# Designing a minibinder for dUTP diphosphatase

The surface that the binder covers on dUTP diphosphatase is a patch of strands and loops, with hydrophobic side chains and exposed backbone at its center and charged residues at its edges. All structures and binding changes here come from computational modelling, and none is measured.

Target sequence: MATALEALLVYRLGEQGRLPEQLGTSGIYTLFSPIDFVVPPNGAAIIYLQIRIAIPDAYVGQLGSLREQVRDGVFVGAEYLDSSVTSELKVLLFNHSPYFYQGNAGDAVARLKLTRVFYPSVQEATIV

Starting minibinder, 78 residues: MLTVKPVKQEFERKDKDGKVISRDFVFFYLISIDDGSRFALNAGDPPKNKEEIEANVRRFLDDFPGLDASEFEIESLQ

A model of the two together, with the target as the first chain:
């Protein structure tokens, strides 16, 4: 099956875990909260997504903010994911507003961007 | 020192036009840290007992190893 070699594998770890939604055919995926949540005024929250994503070798995942949340003062804490991560995916949200931010189960909470990476070793160069 | 306050908070569900269609509750732990930082640990369901609260908080702390919180205080649900 040729298509299985090109898939992003996602494991649901709980009944409310939601699969990411790919933006077209890009390397950008929308992540969804499995539960209702709040982020306190001028505070932070962690949202456990009830999924695990198997990042392929030679790729890195980067979590990013949603424009609609940023308009309300809510930002995603930057996090890099690589193939070594085998734990439940989580999203850290910071709220830079004086109000509680409230989200529903099924709301988008972050974007994941997958990028192919090169990991060269460090070597001192000789000036010629 | 870290303190944990269980909180039950009413929130409004809205349709696409912003009209309130129902009122529900969200349950979370408000975690306060000595430096003034505040975090919500969103639980989904109300905890059944103190042991479940402790387990959830320990899971949170595992994700933030820089927090010095081998001990923490759980506030009453009063």
């Amino acid at each position: 099956m040729a298509t299985a070699l090109e898939a992003l594998l996602v494991y649901r770890l709980g009944e409310q875990g939601r699969l990411p939604e790919q933006l077209g055919t890009s390397g950008i995926y929308t992540l969804f909260s499995p539960i209702d949540f709040v982020v306190p005024p001028n505070g932070a929250a962690i949202i456990y997504l009830q999924i695990r994503i198997a990042i392929p070798d030679a790729y890195v995942g980067q979590l990013g903010s949603l424009r609609e949340q940023v308009r309300d003062g809510v930002f995603v804490g930057a996090e890099y994911l690589d193939s070594s991560v085998t734990s439940e995916l989580k999203v850290l949200l910071f709220n830079h507003s004086p109000y509680f931010y409230q989200g529903n189960a099924g709301d988008a909470v972050a974007r994941l961007k997958l990028t192919r990476v090169f990991y060269p070793s460090v070597q001192e160069a000789t000036i010629v | 020192m870290l303190t944990v306050k269980p909180v039950k908070q009413e929130f409004e569900r809205k349709d696409k036009d912003g009209k309130v269609i129902s009122r529900d509750f969200v349950f979370f732990y408000l975690i306060s840290i000595d430096d003034g930082s505040r975090f919500a640990l969103n639980a989904g369901d109300p905890p059944k007992n103190k042991e479940e609260i402790e387990a959830n908080v320990r899971r949170f702390l595992d994700d933030f190893p820089g927090l010095d919180a081998s001990e923490f205080e759980i506030e009453s649900l009063q």

Initially, the binder's first two strands lie over target Asp36, Val38 and Phe100. Its third strand pairs with the backbone of target Ala44 and Ile46, and its helix reaches target Tyr48 and Glu88. Each candidate applies swaps to the incumbent, the best binder so far. Residues belong to the binder unless marked as the target's.

## The sheet and the helix

What does L30V+R59L do to the second strand and helix?

Result: Predicted binding is weaker. Leu30 originally grazes target Pro40, while Arg59 lies against target Tyr48 and forms a salt bridge with target Glu88. Leucine cannot supply that charge, a plausible cost, but the candidate's placement is too uncertain to read new contacts.

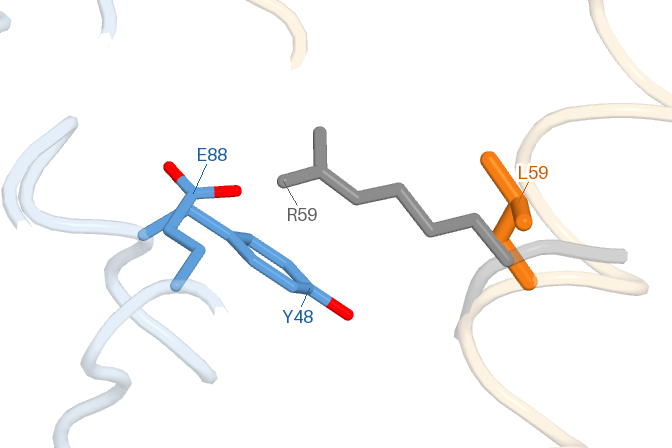
R59L beside target Tyr48 and Glu88, with the old side chain gray, the new one orange and target residues blue. The close-ups each come from a single predicted structure, whose polar contacts are dashed; the text counts only contacts that most of the models share.

## The first strand and the loops

How does the first strand take Q9W+F11Q+R13H?

Result: The candidate scores below the incumbent. Trp9 adds contact with target Val38, and Gln11 hydrogen-bonds to target Gly103 and Asn104. However, His13 loses the salt bridge to target Asp36, and Asp24 now sits near that same negative charge. The electrostatic penalty may outweigh the gains.

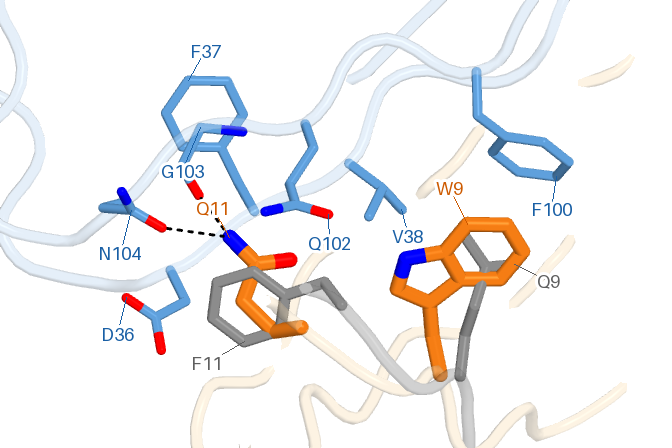
F11Q and Q9W with target Asp36, Val38, Phe100, Gly103 and Asn104.

What about Q9M+E10P on the same strand?

Result: The predicted effect is positive, and both swaps carry forward. Gln9 rests on target Phe100, whereas Met9 also reaches target Val38 and Gln102. A flexible, nonpolar chain plausibly suits this greasy patch. Pro10, like the glutamate before it, only brushes target Gln102 here, although it could stiffen the strand.

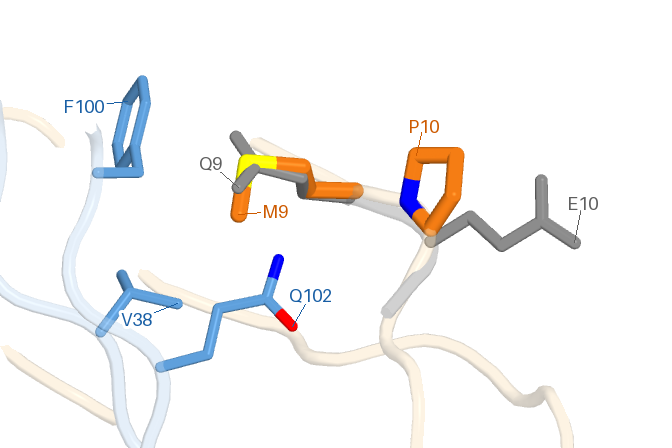
Q9M and E10P near target Val38, Phe100 and Gln102.

What follows from F11M+A43T+F64M, in the first strand and two loops?

Result: The modelled interaction gets stronger, making this the incumbent. Met11 keeps target Asp36 and Asn104 but gives up the ring's contacts with target Gln102 and Gly103. Thr43 still skims target Ile35, and Met64 still meets target Ile46. Val26 regains contact with target Phe37 and Val38, so the flexible methionines may let the sheet settle.

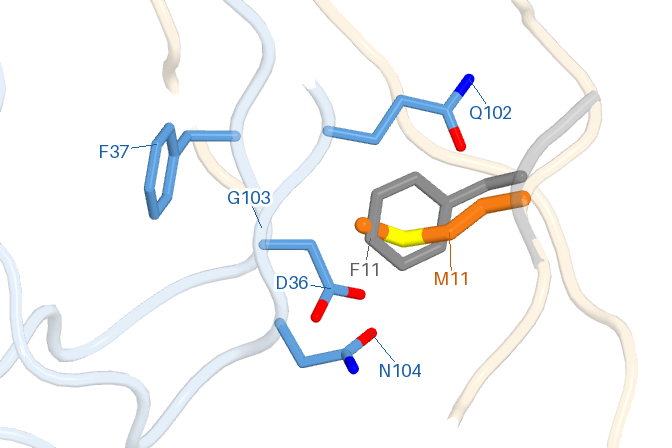
F11M among target Asp36, Gln102, Gly103 and Asn104.

What happens when P10H+M64F restores one ring?

Result: This is expected to be a weaker binder. In the incumbent, Pro10's backbone hydrogen-bonds to target Gln102, while His10 makes no lasting contact. Phe64 adds target Leu92 to its contact with target Ile46, so the loss may lie in the first strand.

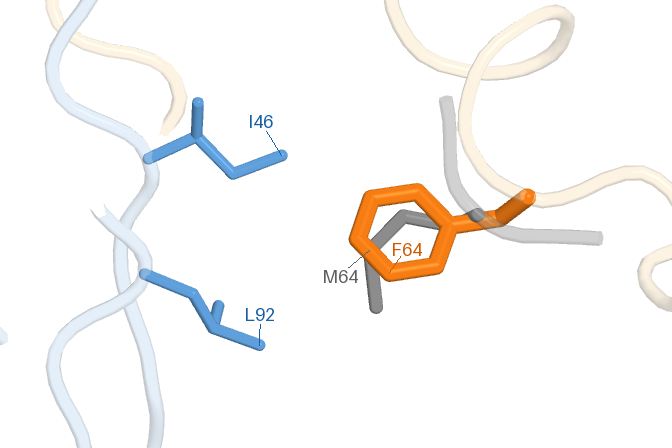
M64F next to target Ile46 and Leu92.

How does R13H+N42T fare, in the first strand and the loop after the third?

Result: Predicted binding is essentially unchanged, and the incumbent stays. His13 trades the salt bridge with target Asp36 for a hydrogen bond and leans on target Asn104. Thr42 loses asparagine's bond to the backbone of target Val38 but gains contact with target Ile35. These exchanges may roughly cancel.

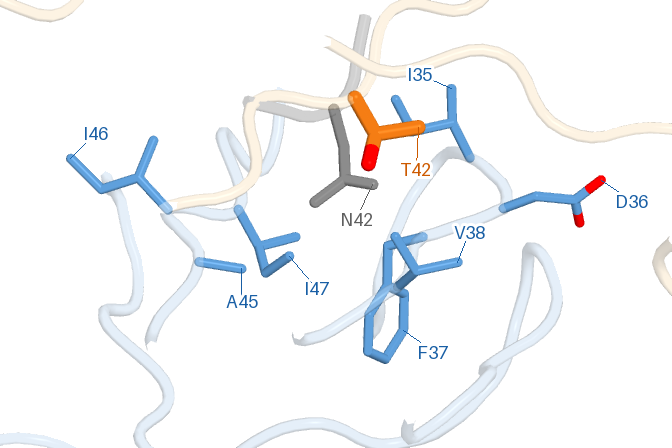
N42T with target Ile35, Phe37 and Val38.

## The middle of the sheet

What comes of F25G+V26W+R59H, in the second strand and helix?

Result: The predicted effect is negative. Gly25 loses a faint contact with target Asp36, and bulky Trp26 misses target Val38, which valine reaches. His59 holds neither target Tyr48 nor Glu88, and Asp63 slips off target Lys90. Either region could account for the decline.

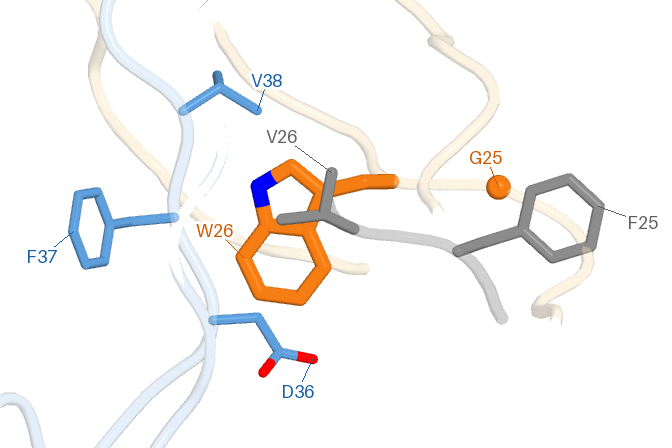
V26W and F25G by target Asp36, Phe37 and Val38.

Where does P10K+M11F+A40V, in the first and third strands, leave the design?

Result: It scores below the incumbent. Val40 adds a backbone bond to target Ile46 and shifts its packing from target Val38 to Ala45, while Phe11 regains target Gln102. Lys10 lacks proline's backbone bond to that glutamine, and Leu30 leaves target Pro40. A second setback on replacing Pro10 suggests that it helps position the strand.

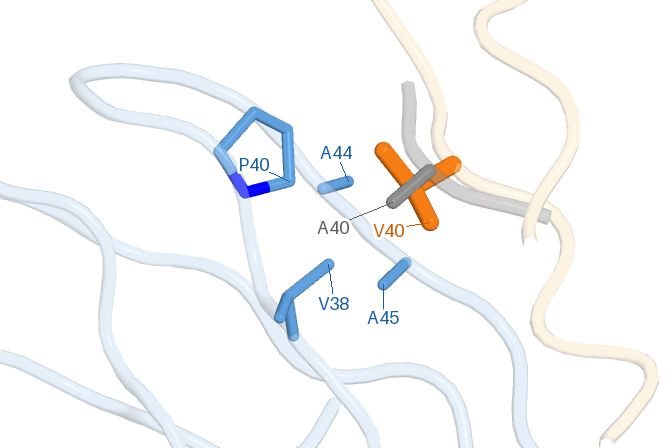
A40V among target Val38, Pro40, Ala44 and Ala45.

What does M11S+F28D+R38N do across three strands?

Result: Predicted binding is much weaker, with no reliable placement on the target. In the incumbent, Met11 covers target Asp36 and Asn104, Phe28 covers target Val38 and Phe100, and Arg38 rests on target Pro40. Short polar replacements probably strip away this packing, and aspartate is especially ill-suited to a hydrophobic patch.

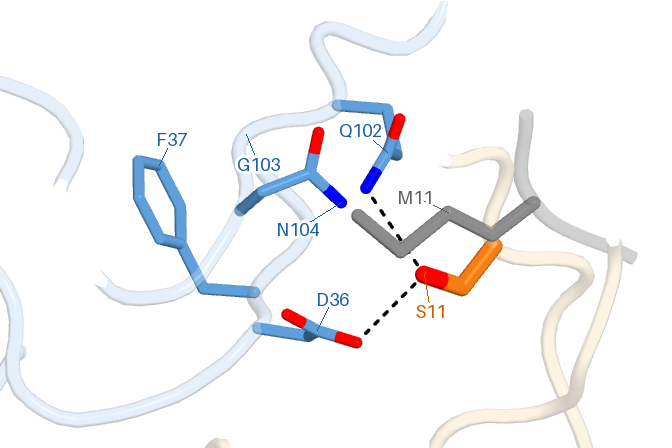
M11S with target Asp36, Gln102 and Asn104.

And E12N+F39Y, in the first and third strands?

Result: The modelled interaction gets stronger, and both swaps are kept. Glu12 scarcely reaches the target, whereas Asn12 makes a backbone hydrogen bond to target Asn104. Tyr39 rests on target Ala44 just as phenylalanine does. The new bond is the likelier explanation, though neither swap is tested alone.

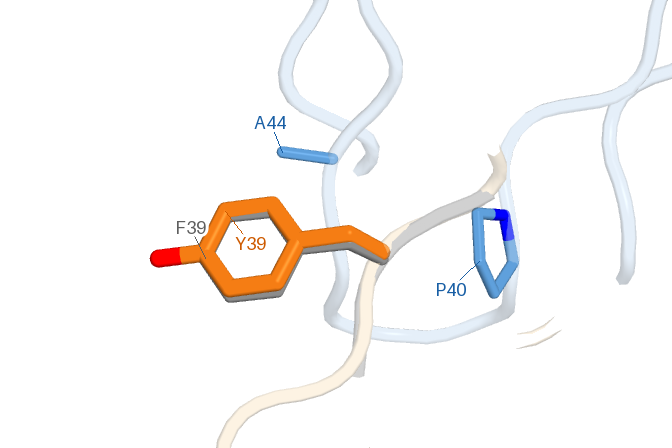
F39Y near target Pro40 and Ala44.

## The rim of the interface

What if N42V+R59I makes a loop position and a helix position nonpolar?

Result: The candidate is expected to be a weaker binder. Val42 gains target Ile35 but loses the hydrogen bond to target Val38, while Ile59 abandons target Tyr48 and Glu88. Thr42 made the same trade in a candidate that held level, which points toward losing Arg59 as the cost.

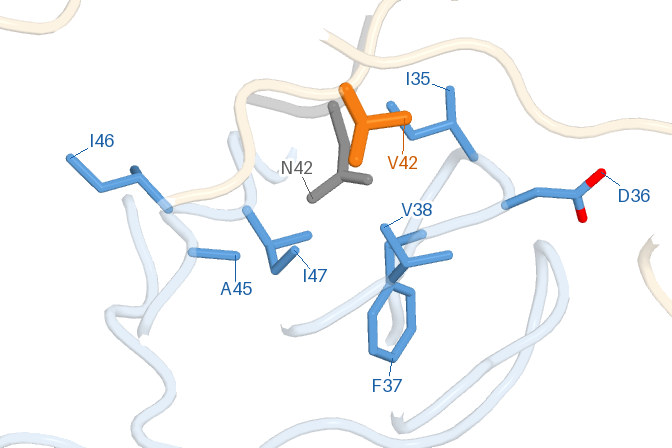
N42V beside target Ile35, Phe37 and Val38.

How does R13K+G44P+F60I play out across strand, loop and helix?

Result: It scores above the incumbent and replaces it. Lys13 preserves the salt bridge to target Asp36. Pro44 packs against target Ile35, which glycine only grazes, and may steady the loop. Ile60 touches target Ile46 less than phenylalanine does, perhaps leaving room for the neighboring loop to settle.

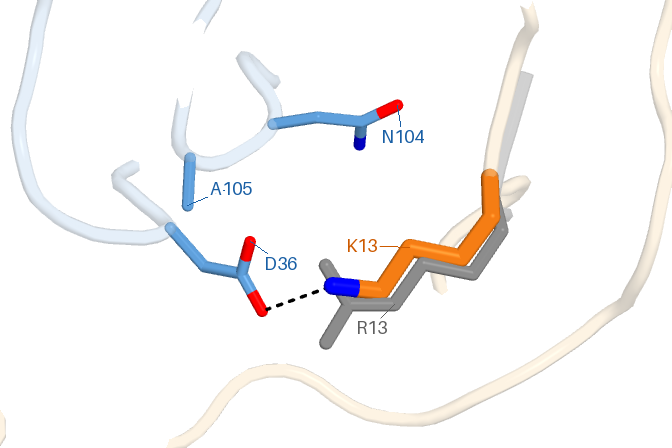
R13K near target Asp36, Asn104 and Ala105.

What is the effect of L30M+I60F+E73L, in the second strand, helix and a later loop?

Result: Predicted binding is weaker. Met30 extends from target Pro40 to Phe100, Phe60 returns to target Ile46, and position 73 remains away from the target. Meanwhile, Met64 and Pro65 both lose target Leu92, suggesting that the restored ring displaces their loop.

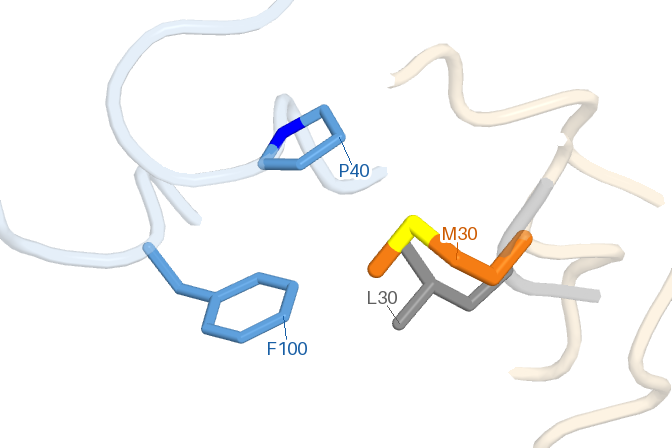
L30M with target Pro40 and Phe100.

What about K8R+S32V+E75L, in two strands and a loop?

Result: The predicted effect is negative. None of these positions holds a steady target contact before or after, so the contacts do not explain the outcome.

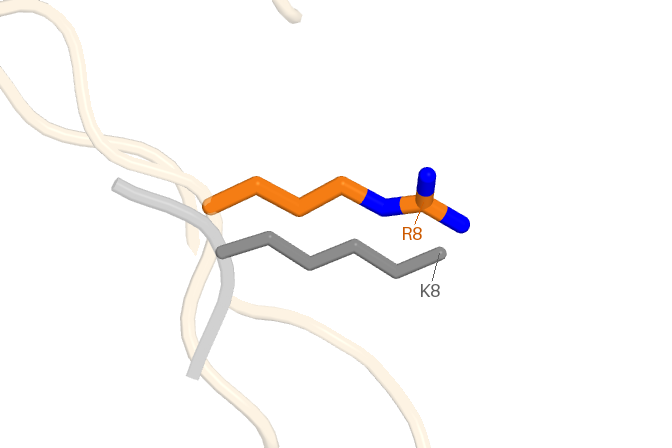
K8R, with no target residue close enough to be drawn.

## The strands and their neighbors

How does the sheet respond to N12T+V26L+Y39E?

Result: The modelled interaction gets far weaker. Leu26 spreads from target Val38 to Asp36 and Phe37, and Glu39 still meets target Ala44. Yet Thr12 and Lys14 both lack the incumbent's backbone bonds to target Asn104, and Pro65 leaves target Leu92. The first strand may be loosening, and trading a ring for a charge at 39 could also disturb the fold.

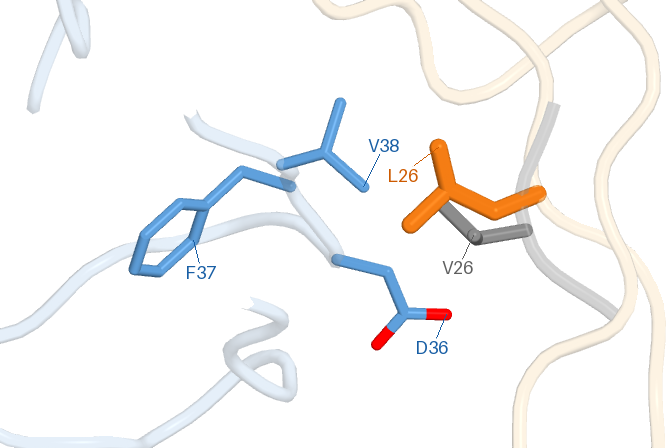
V26L against target Asp36, Phe37 and Val38.

What does M11L+F28N do to the first two strands?

Result: The candidate scores far below the incumbent. Leu11 retains methionine's contacts with target Asp36 and Gln102, but Asn28 loses target Phe100 and hardly reaches target Val38. Ala40 also leaves that valine, and Asp24 approaches the like-charged target Asp36. Losing the Phe28 ring is the likeliest cause, consistent with the earlier aspartate.

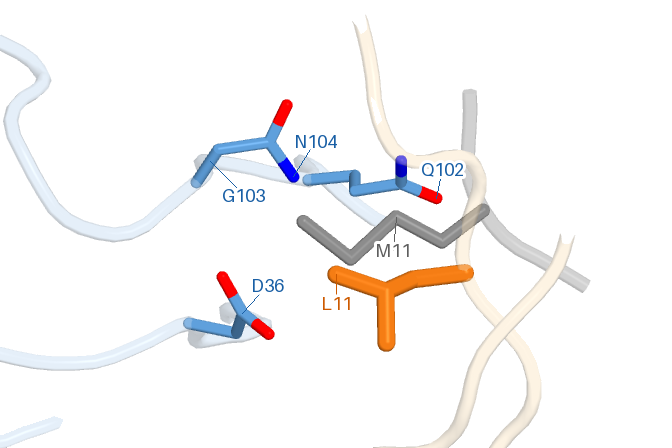
M11L near target Asp36, Gln102 and Asn104.

What happens with K14E+R59T+I60F, in the first strand and helix?

Result: Predicted binding is much weaker. Glu14 and Asn12 lose the backbone bonds to target Asn104, and Thr59 reaches neither target Tyr48 nor Glu88. Phe60 meets target Ile46, but Pro65 again leaves target Leu92. Both ends of the interface appear to loosen.

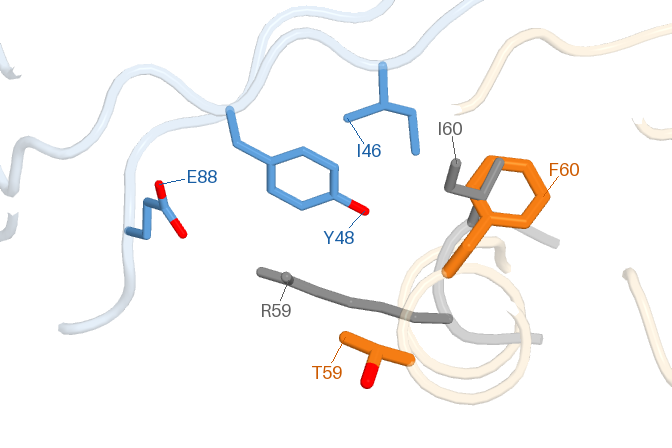
I60F and R59T with target Ile46, Tyr48 and Glu88.

How does K14H+R38F+P44F fare, placing aromatic rings in two strands and a loop?

Result: It is expected to be a far weaker binder. His14 keeps the backbone bond to target Asn104 and adds hydrogen bonds to that residue and target Asp107. Phe38 preserves arginine's contacts with target Pro40 and Ala44, and Phe44 reaches target Gln16 as well as Ile35. These gains leave the drop unexplained, though the lost positive charges or proline rigidity might matter.

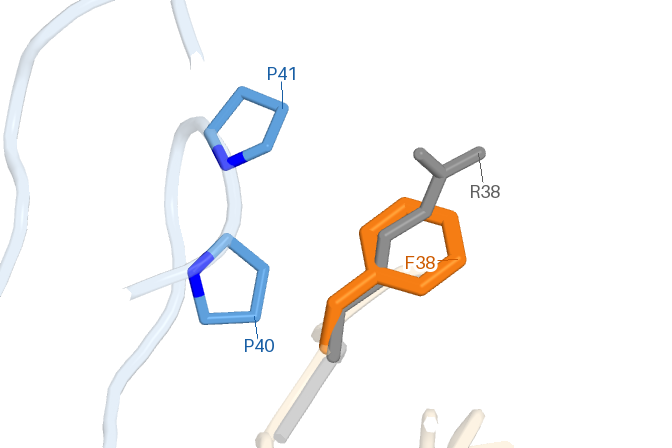
R38F beside target Pro40 and Pro41.

## The whole interface

The best design carries Q9M+E10P+F11M+E12N+R13K+F39Y+A43T+G44P+F60I+F64M. Its predicted binding is far stronger than the start's, and its interface is modelled with confidence.

Final sequence: MLTVKPVKMPMNKKDKDGKVISRDFVFFYLISIDDGSRYALNTPDPPKNKEEIEANVRRILDDMPGLDASEFEIESLQ

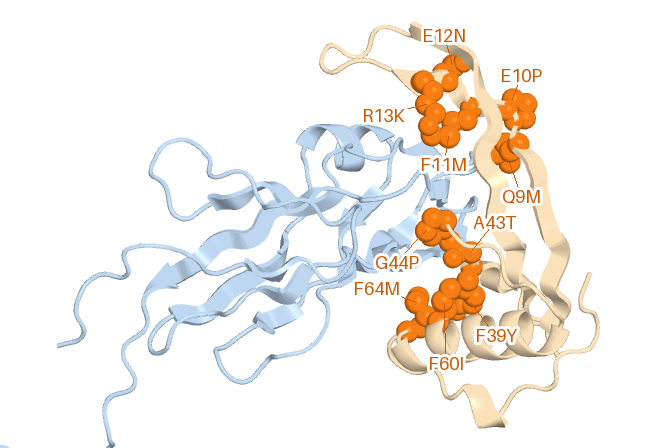
The final complex, with the target pale blue, the binder pale orange and side chains that differ from the start as orange spheres.

The predictions favor a hydrophobic center, with Phe28 over target Val38 and Phe100, flanked by flexible Met9 and compact Val26. Beside it, Arg38 and Ala40 pair with the backbone of target Ala44, and Pro44 rests on target Ile35. Along the first strand, they favor methionine at 11, backbone bonds from Pro10, Asn12 and Lys14 to target Gln102 and Asn104, and a positive residue at 13 facing target Asp36, though histidine can be tolerated there.

At the other end, they favor long, positive Arg59 across target Tyr48 and Glu88, with Asp63 bonding to that tyrosine. Isoleucine at 60 accompanies packing of Met64 and Pro65 on target Leu92.

The predictions discourage small polar residues at 28, larger ones at 26, replacing Pro10 or Arg59, and bringing negative charge near target Asp36. Because every candidate combines swaps, these preferences remain inferences, and extra contacts alone do not ensure stronger predicted binding.